Fitting a nanobody to an acidic site on a Paenibacillus peptidase domain

The site on this Peptidase A2 domain-containing protein from Paenibacillus posed a mixed chemical problem. Glutamates and aspartates lay among nonpolar side chains, so a binder had to cover greasy surface without burying carboxylates unpaired. All structures and changes in binding described here came from computation, not from measurement.

Target sequence: MKLNMIYGLPFVDAVFSHRGKEITVSNVLIDTGSATTLLSAEIALELGLEPELTDTIQTMRGVGGKEFVYEKNLDKLTLDSASILEYTIQIGDMDYGIHINAIIGTDFLTNAKIVVDLSELEIYVKVK

Starting nanobody: EVQLVESGGGLVQAGGSLRLSCVASGIPVSRRILAWYRQPPGNERDWVATITRKGTHYADSVKGRFTVSRDNAKNTLYLQMNSLEPEDTATYYCWDMRSNIWGQGTLVTVSS

A model of the two together, with the target as the first chain:
Amino acid sequence: MKLNMIYGLPFVDAVFSHRGKEITVSNVLIDTGSATTLLSAEIALELGLEPELTDTIQTMRGVGGKEFVYEKNLDKLTLDSASILEYTIQIGDMDYGIHINAIIGTDFLTNAKIVVDLSELEIYVKVK
Amino acid sequence: EVQLVESGGGLVQAGGSLRLSCVASGIPVSRRILAWYRQPPGNERDWVATITRKGTHYADSVKGRFTVSRDNAKNTLYLQMNSLEPEDTATYYCWDMRSNIWGQGTLVTVSS
């Protein structure tokens, strides 16, 4: 799968699936500096991942200060040829001034055995 | 400091209509993800509706009857409730996702 380099950052498409609904999400940032995977609340609501009082709430800290995310169990996340079922993701506002719909962190990249090849500007699943 | 203040609750007959307001201070409502929740007497707080930068989303129990909207000039979130039923009786709260701040709530009572 080819990387789309925008502002020097690597973006891809990924497929998020929940309760029989499937959305191909563009502007998904591959971020080896993030330990967690995030989805924008706008897309999460289209998938039926609305916040509930019983949801785990986490605090994210950034340059703009503290903000809150809620955690949901997503039915399936697909990147390239890899799919992970029943995946816990974080959902946040993600209003960062740059158009980012989701962030795929090292949690997913390691679990899905993804190789990020910045020399060829691509990602692929490591086969061995 | 973020504050959300709900108003417009009251007693209404089944089949009637009511509009709730949530006046915000400390945030601009124009770009925020804002939601309405409700807590029926003796029950848990349930999601009702959310407004995002791109659209609106509703719980199945209120689709077609309730409409969430905002007025950026008044910095106010609205919930228009039509065809009210006794099971809509609850305290209604507005919520700002980014700050995790809740309003104090406004009581809606729907009589049969």

Residues were numbered sequentially along each chain, not by an antibody scheme. Mutations were always in the nanobody, and their contact partners belonged to the target. Each variant was built on and compared with the baseline, the best design up to that point.

The first variant combined Thr50Met and Thr52Asn in CDR2, where the threonines rested against target helix residues Leu45 and Glu42, respectively. Predicted binding was worse than the baseline's. Met50 kept its contact, but Asn52 hardly reached Glu42, and salt bridges from binder Arg31 and Arg53 to target Asp95 and Asp93 disappeared. The longer side chains may have shifted the neighboring loops.

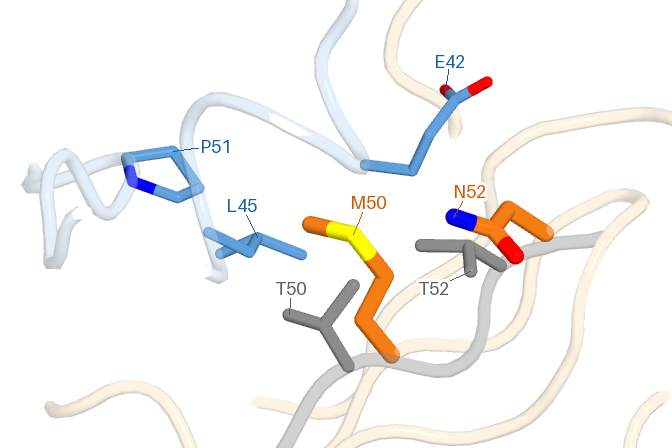
Thr50Met and Thr52Asn beside target Glu42, Leu45 and Pro51, with old side chains gray, new ones orange and target residues blue. Each close-up shows one of several predicted models, with close polar atoms joined by dashes; only those that persist from model to model count as bonds in the text.

His57Phe and Met97Leu came next. His57 in CDR2 touched target Leu45, while Met97 in CDR3 lay across Ala41, Tyr70, Ile91 and Gly92. Modelled engagement was essentially unchanged, and the baseline stayed. Phe57 added Glu46, whereas Leu97 kept only Tyr70 and Gly92, so gains and losses may have cancelled.

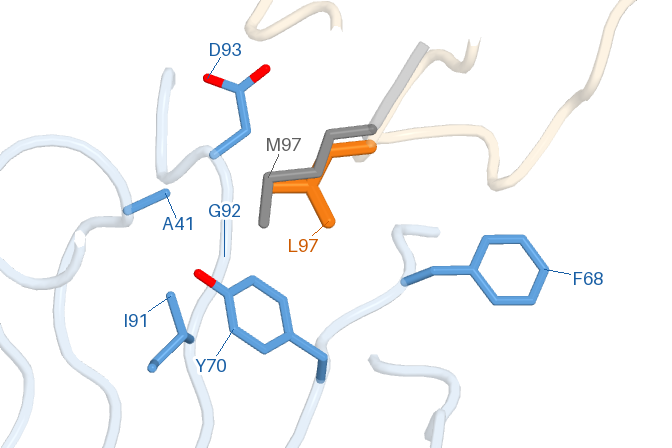
Met97Leu near target Ala41, Tyr70, Ile91 and Gly92.

Trp95Phe and Asn100Asp altered CDR3 residues that leaned on target Pro51 and Phe68, respectively. The computation placed this variant far below the baseline. No reliable complex emerged, leaving the cause uncertain, though a smaller ring could cover less proline and a new carboxylate could be repelled by the acidic site.

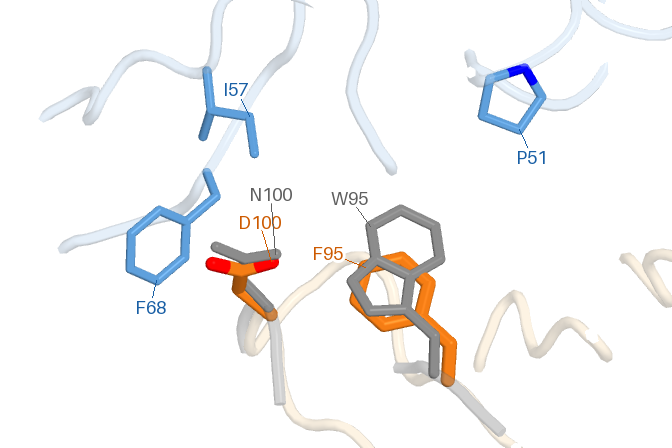
Trp95Phe and Asn100Asp with target Pro51, Ile57 and Phe68.

Arg98Tyr and Ser99Arg replaced loosely engaged CDR3 residues: Arg98 grazed target Glu67, Phe68, Asp93 and Asp95, and Ser99 brushed Phe68. The pair was predicted to reduce affinity sharply. The binder could not be placed with confidence, perhaps because moving the positive charge along the loop took it away from the aspartates.

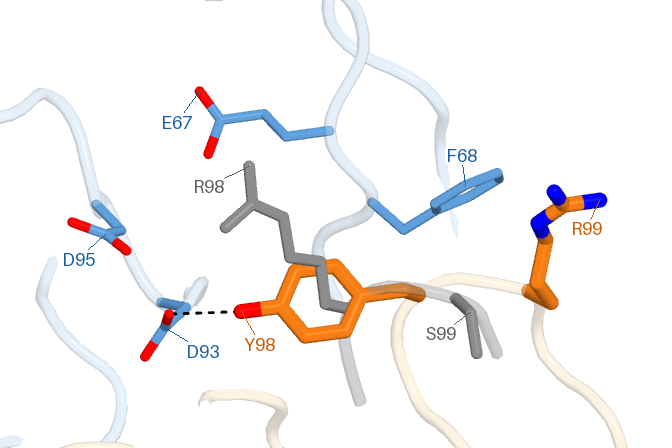
Arg98Tyr and Ser99Arg near target Glu67, Phe68, Asp93 and Asp95.

Ile33Thr was then paired with Met97Leu. Ile33 in CDR1 pressed against target Asp93, and Met97 covered the patch around Tyr70. Predicted binding was better, and this variant became the baseline. Thr33 touched Ala41 and hydrogen-bonded to Asp93 through both backbone and side chain, while Leu97 held Tyr70 and Gly92. Giving a carboxylate a hydroxyl partner in place of hydrocarbon was the likely benefit, although neither mutation was tested alone.

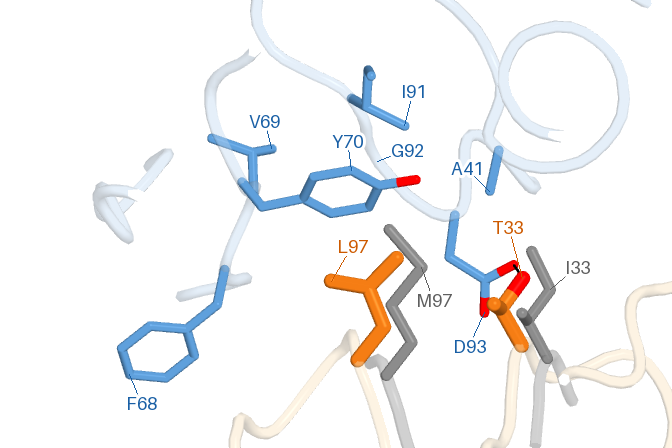
Ile33Thr and Met97Leu with target Ala41, Tyr70, Gly92 and Asp93.

Thr33Phe and Arg98His changed two partners of target Asp93. In the new baseline, Arg98 formed salt bridges with Asp93 and Asp95, touched Glu67 and made a backbone-to-backbone hydrogen bond with Phe68. The computed outcome was a loss. Phe33 reached Ala41, Leu45 and Pro51, but His98 only skimmed the strand around Glu67. Extra nonpolar contact apparently could not replace the polar bonds.

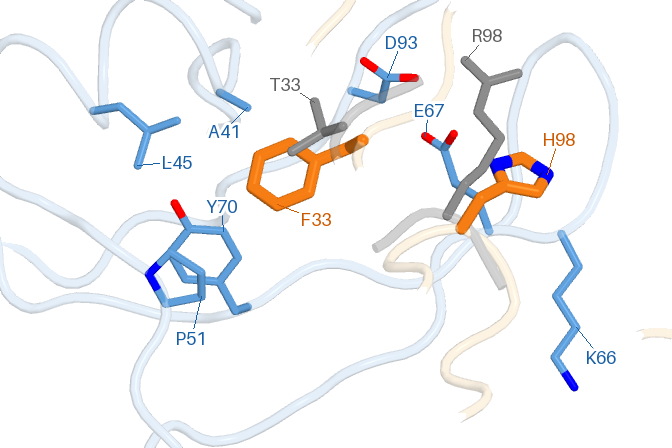
Thr33Phe and Arg98His among target Ala41, Leu45, Pro51, Glu67 and Asp93.

Thr52Ile and Arg98Tyr replaced the threonine beside target Glu42 and the arginine bridging the aspartates. Modelling put the variant well beneath the baseline. It yielded no trustworthy arrangement, but both mutations plausibly left acidic groups with poorer partners.

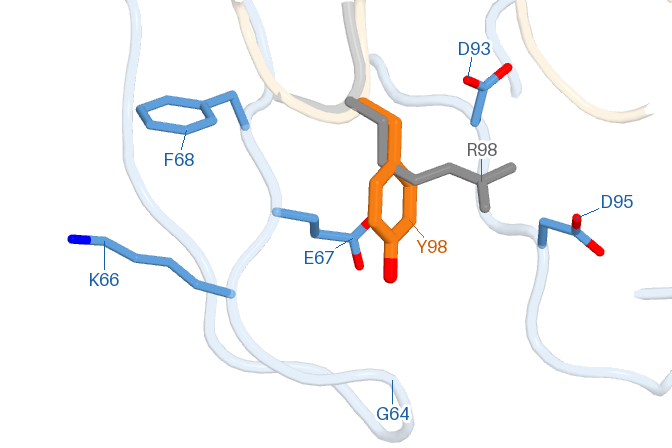
Arg98Tyr near target Glu67, Phe68, Asp93 and Asp95.

Arg32Lys and Asn100Arg changed a CDR1 residue that just reached target Asp93 and the asparagine against Phe68. The predicted drop in affinity was large. Without a dependable model the cause remained unclear, but added positive charge was evidently no guarantee of success.

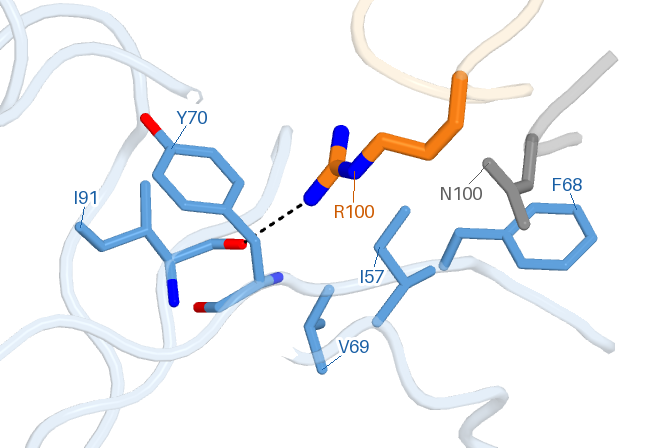
Asn100Arg near target Ile57, Phe68 and Tyr70.

Thr33Asn and Leu97Lys altered the hydrogen-bonding partner of target Asp93 and the leucine against Tyr70 and Gly92. Binding was expected to be much worse than the baseline's. No convincing complex formed. Lysine may have paid to bury its charge on a nonpolar patch, and asparagine may have lacked threonine's geometry.

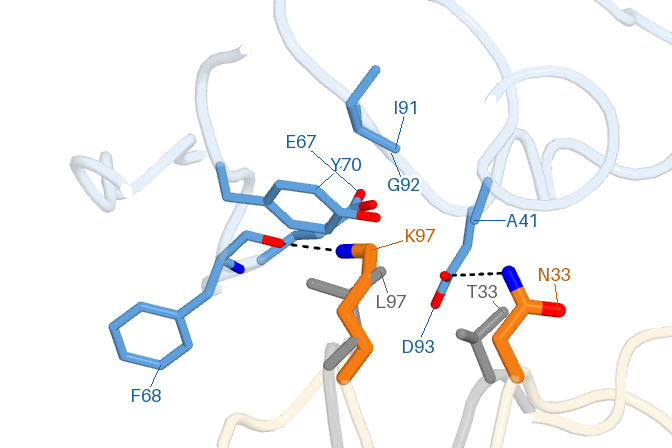
Thr33Asn and Leu97Lys with target Tyr70, Gly92 and Asp93.

Arg98His and Asn100Leu replaced the salt-bridging arginine and its fellow contact with target Phe68. The result for modelled engagement was a heavy loss. The binding mode became uncertain, possibly because histidine, shorter and mostly neutral, could not sustain the salt bridges.

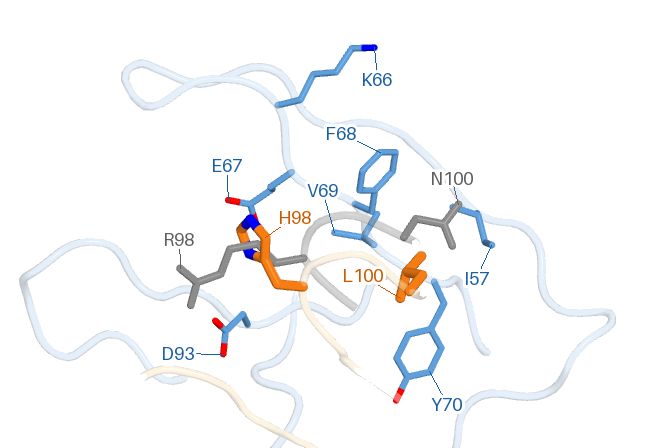
Arg98His and Asn100Leu near target Glu67, Phe68 and Asp93.

Thr33Ile and His57Tyr changed the threonine bonded to target Asp93 and the histidine now lying against Leu45 and Glu46. The prediction fell below the baseline. Tyr57 gained a hydrogen bond to Glu46, but Ile33 touched Ala41 and Asp93 without bonding to either. The bond gained at the helix seemed to be worth less than those surrendered.

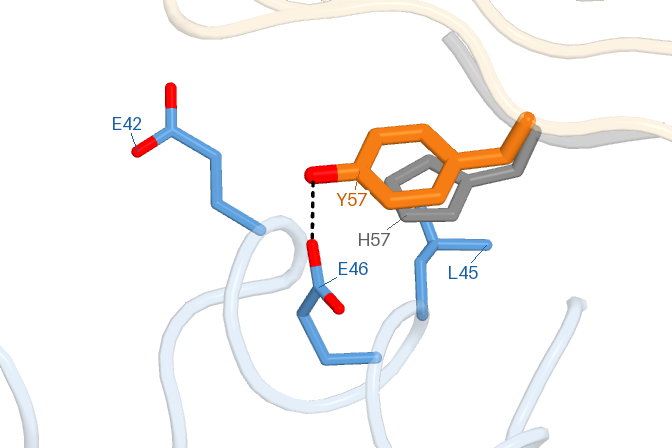
His57Tyr beside target Glu42, Leu45 and Glu46.

Arg53Lys was combined with Ser99Arg. Arg53 in CDR2 formed a salt bridge with target Glu42, and Ser99 scarcely met Phe68. The pair was computed to enhance affinity, and both entered the baseline. Lys53 kept the bridge, nestled against Glu42 and hydrogen-bonded to the backbone of Met94, which suggested a better fit for the slimmer cation. Arg99 only grazed Gly64, Lys66 and Phe68, but its charge may have helped at a distance, this time with Arg98 intact.

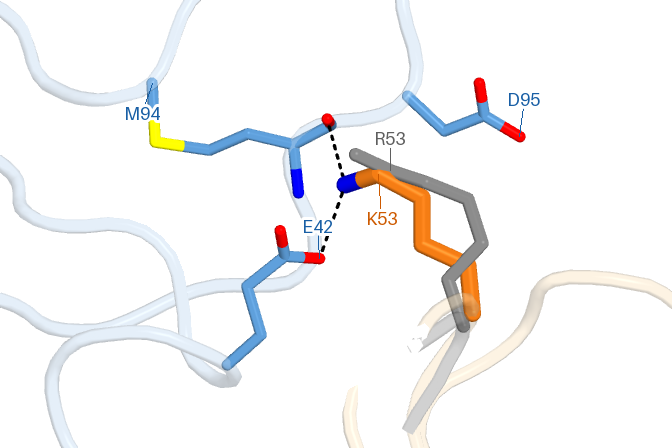
Arg53Lys with target Glu42, Met94 and Asp95.

Thr52Gly and Arg99His removed the side chain against target Glu42 and the arginine skirting Gly64, Lys66 and Phe68. Predicted binding was weaker than the baseline's. Both new residues made only marginal contact, and although binder Trp47 gained Leu45 and Pro51, Arg98 lost its bridge to Asp93. Removing threonine's support may have let the binder settle differently.

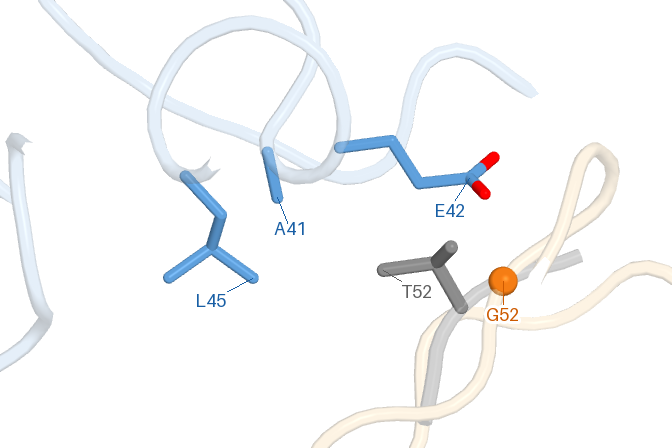
Thr52Gly beside target Ala41, Glu42 and Leu45.

Thr33Ile and Arg99Ser reverted the partner of target Asp93 and the peripheral arginine near Phe68. Computed engagement suffered a large loss. Ile33 again made no hydrogen bonds to Asp93, Ser99 barely reached Phe68, and binder Lys53 released Met94. New hydrogen bonds to Glu42 apparently did not compensate for the weaker hold on the aspartate loop.

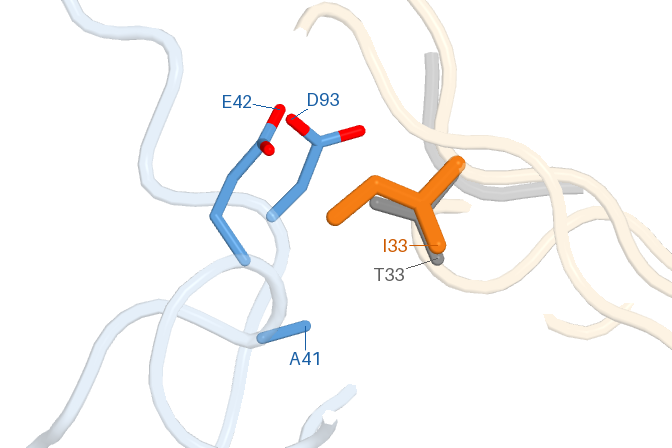
Thr33Ile with target Ala41, Glu42 and Asp93.

Lys53Leu and Leu97Val altered the lysine linking target Glu42 and Met94 and the leucine on Tyr70 and Gly92. The calculation left this variant far below the baseline. No credible complex was obtained. Leucine could form neither of lysine's polar bonds, and valine may have been too short for the patch.

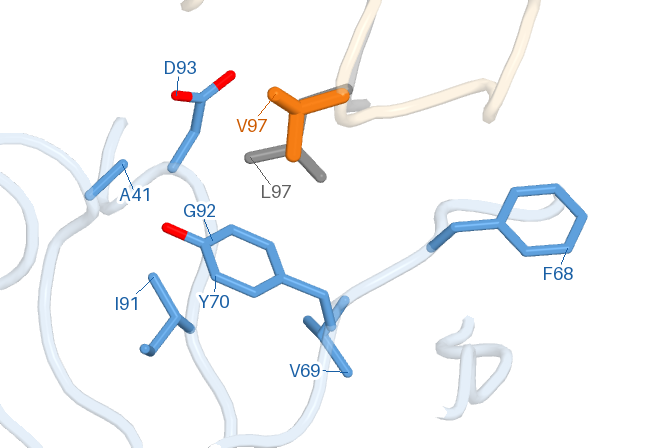
Leu97Val near target Tyr70, Ile91 and Gly92.

Arg32Lys and Thr52Pro changed residues lying loosely by target Asp93 and against Glu42, respectively. They were predicted to be strongly affinity-reducing. Lys32 gained a salt bridge to Asp95 and Pro52 touched Glu42 and Leu45, but binder Lys53 lost Met94 and Arg98 lost its bridge to Asp93. Proline's rigid backbone may have disturbed the surrounding network.

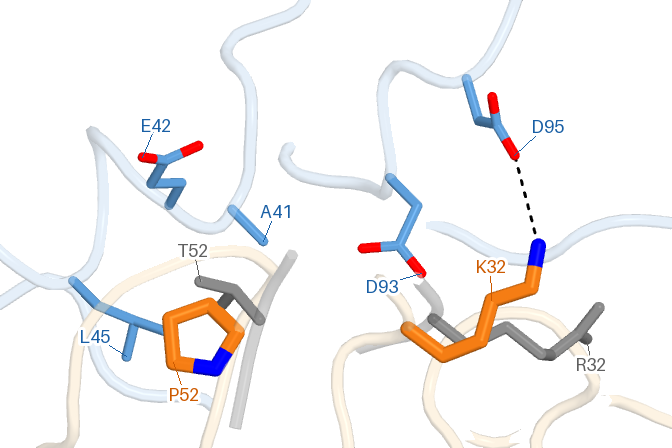
Arg32Lys and Thr52Pro with target Glu42, Leu45, Asp93 and Asp95.

Ser30Glu was tried with His57Phe. Ser30 in CDR1 had no consistent target contact, while His57 met Leu45 and Glu46. Predicted binding was better, and the baseline took both mutations. Phe57 spread across Glu42, Leu45 and Glu46, probably covering the helix more fully. Glu30 found no lasting partner, so contacts could not explain any contribution it made. Since His57Phe had earlier been part of a neutral pair, any benefit seemed to depend on context.

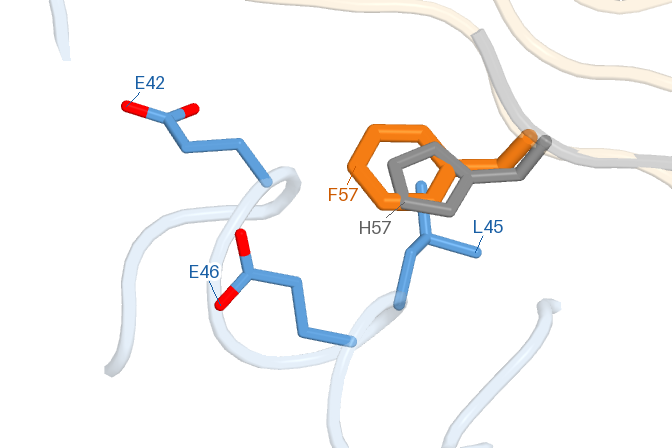
His57Phe against target Glu42, Leu45 and Glu46.

Arg98Tyr and Arg99Val replaced the arginine engaging target Glu67, Phe68 and Asp93 and its lightly engaged neighbor. The modelled outcome was a severe loss. The complex could not be reliably predicted, consistent with stripping positive charge from a loop that faced carboxylates.

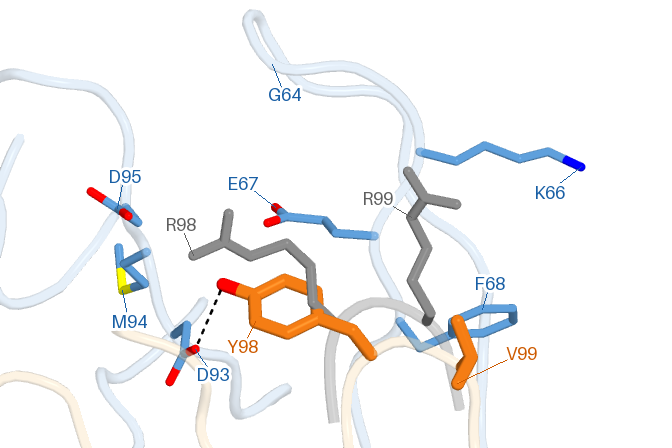
Arg98Tyr and Arg99Val near target Glu67, Phe68, Asp93 and Asp95.

The best design overall carried Ser30Glu, Ile33Thr, Arg53Lys, His57Phe, Met97Leu and Ser99Arg. It had a confidently modelled interface and was predicted to bind far better than the starting nanobody.

Final nanobody: EVQLVESGGGLVQAGGSLRLSCVASGIPVERRTLAWYRQPPGNERDWVATITKKGTFYADSVKGRFTVSRDNAKNTLYLQMNSLEPEDTATYYCWDLRRNIWGQGTLVTVSS

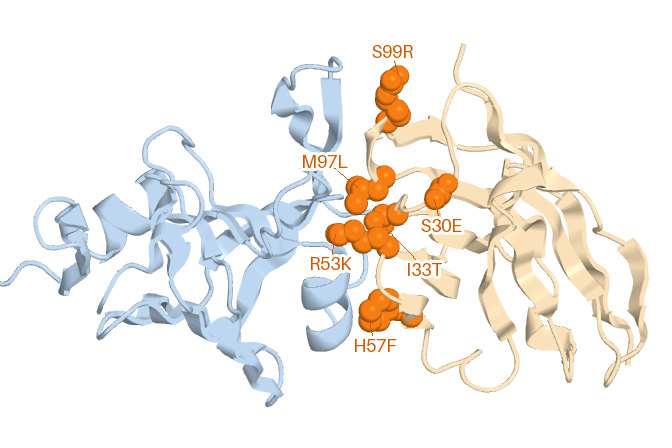
The final complex, with the target pale blue, the binder pale orange and side chains that differ from the start as orange spheres.

The predictions favored well-placed partners for the target's acids: a small hydroxyl-bearing Thr33 and a long cationic Arg98 for Asp93, Lys53 between Glu42 and the Met94 backbone, and Arg31 for Asp95. Around them, they favored Thr50, Thr52 and an aromatic Phe57 along the target helix, Trp95 on Pro51, a medium-sized nonpolar residue at binder position 97 against Tyr70, and Asn100 by Phe68. Framework residues Tyr37, Arg45, Trp47 and Trp102, never varied, held the target loop from Glu50 to Leu53.

Variants fared worse in the models when they replaced binder Thr33, Thr52, Arg98 or Asn100, removed the charge at 53 or 99, or put a charged or shorter residue at 97. Because mutations came in pairs, these preferences remained inferences, but a new contact generally did not pay when it came with weaker bonding to target Asp93.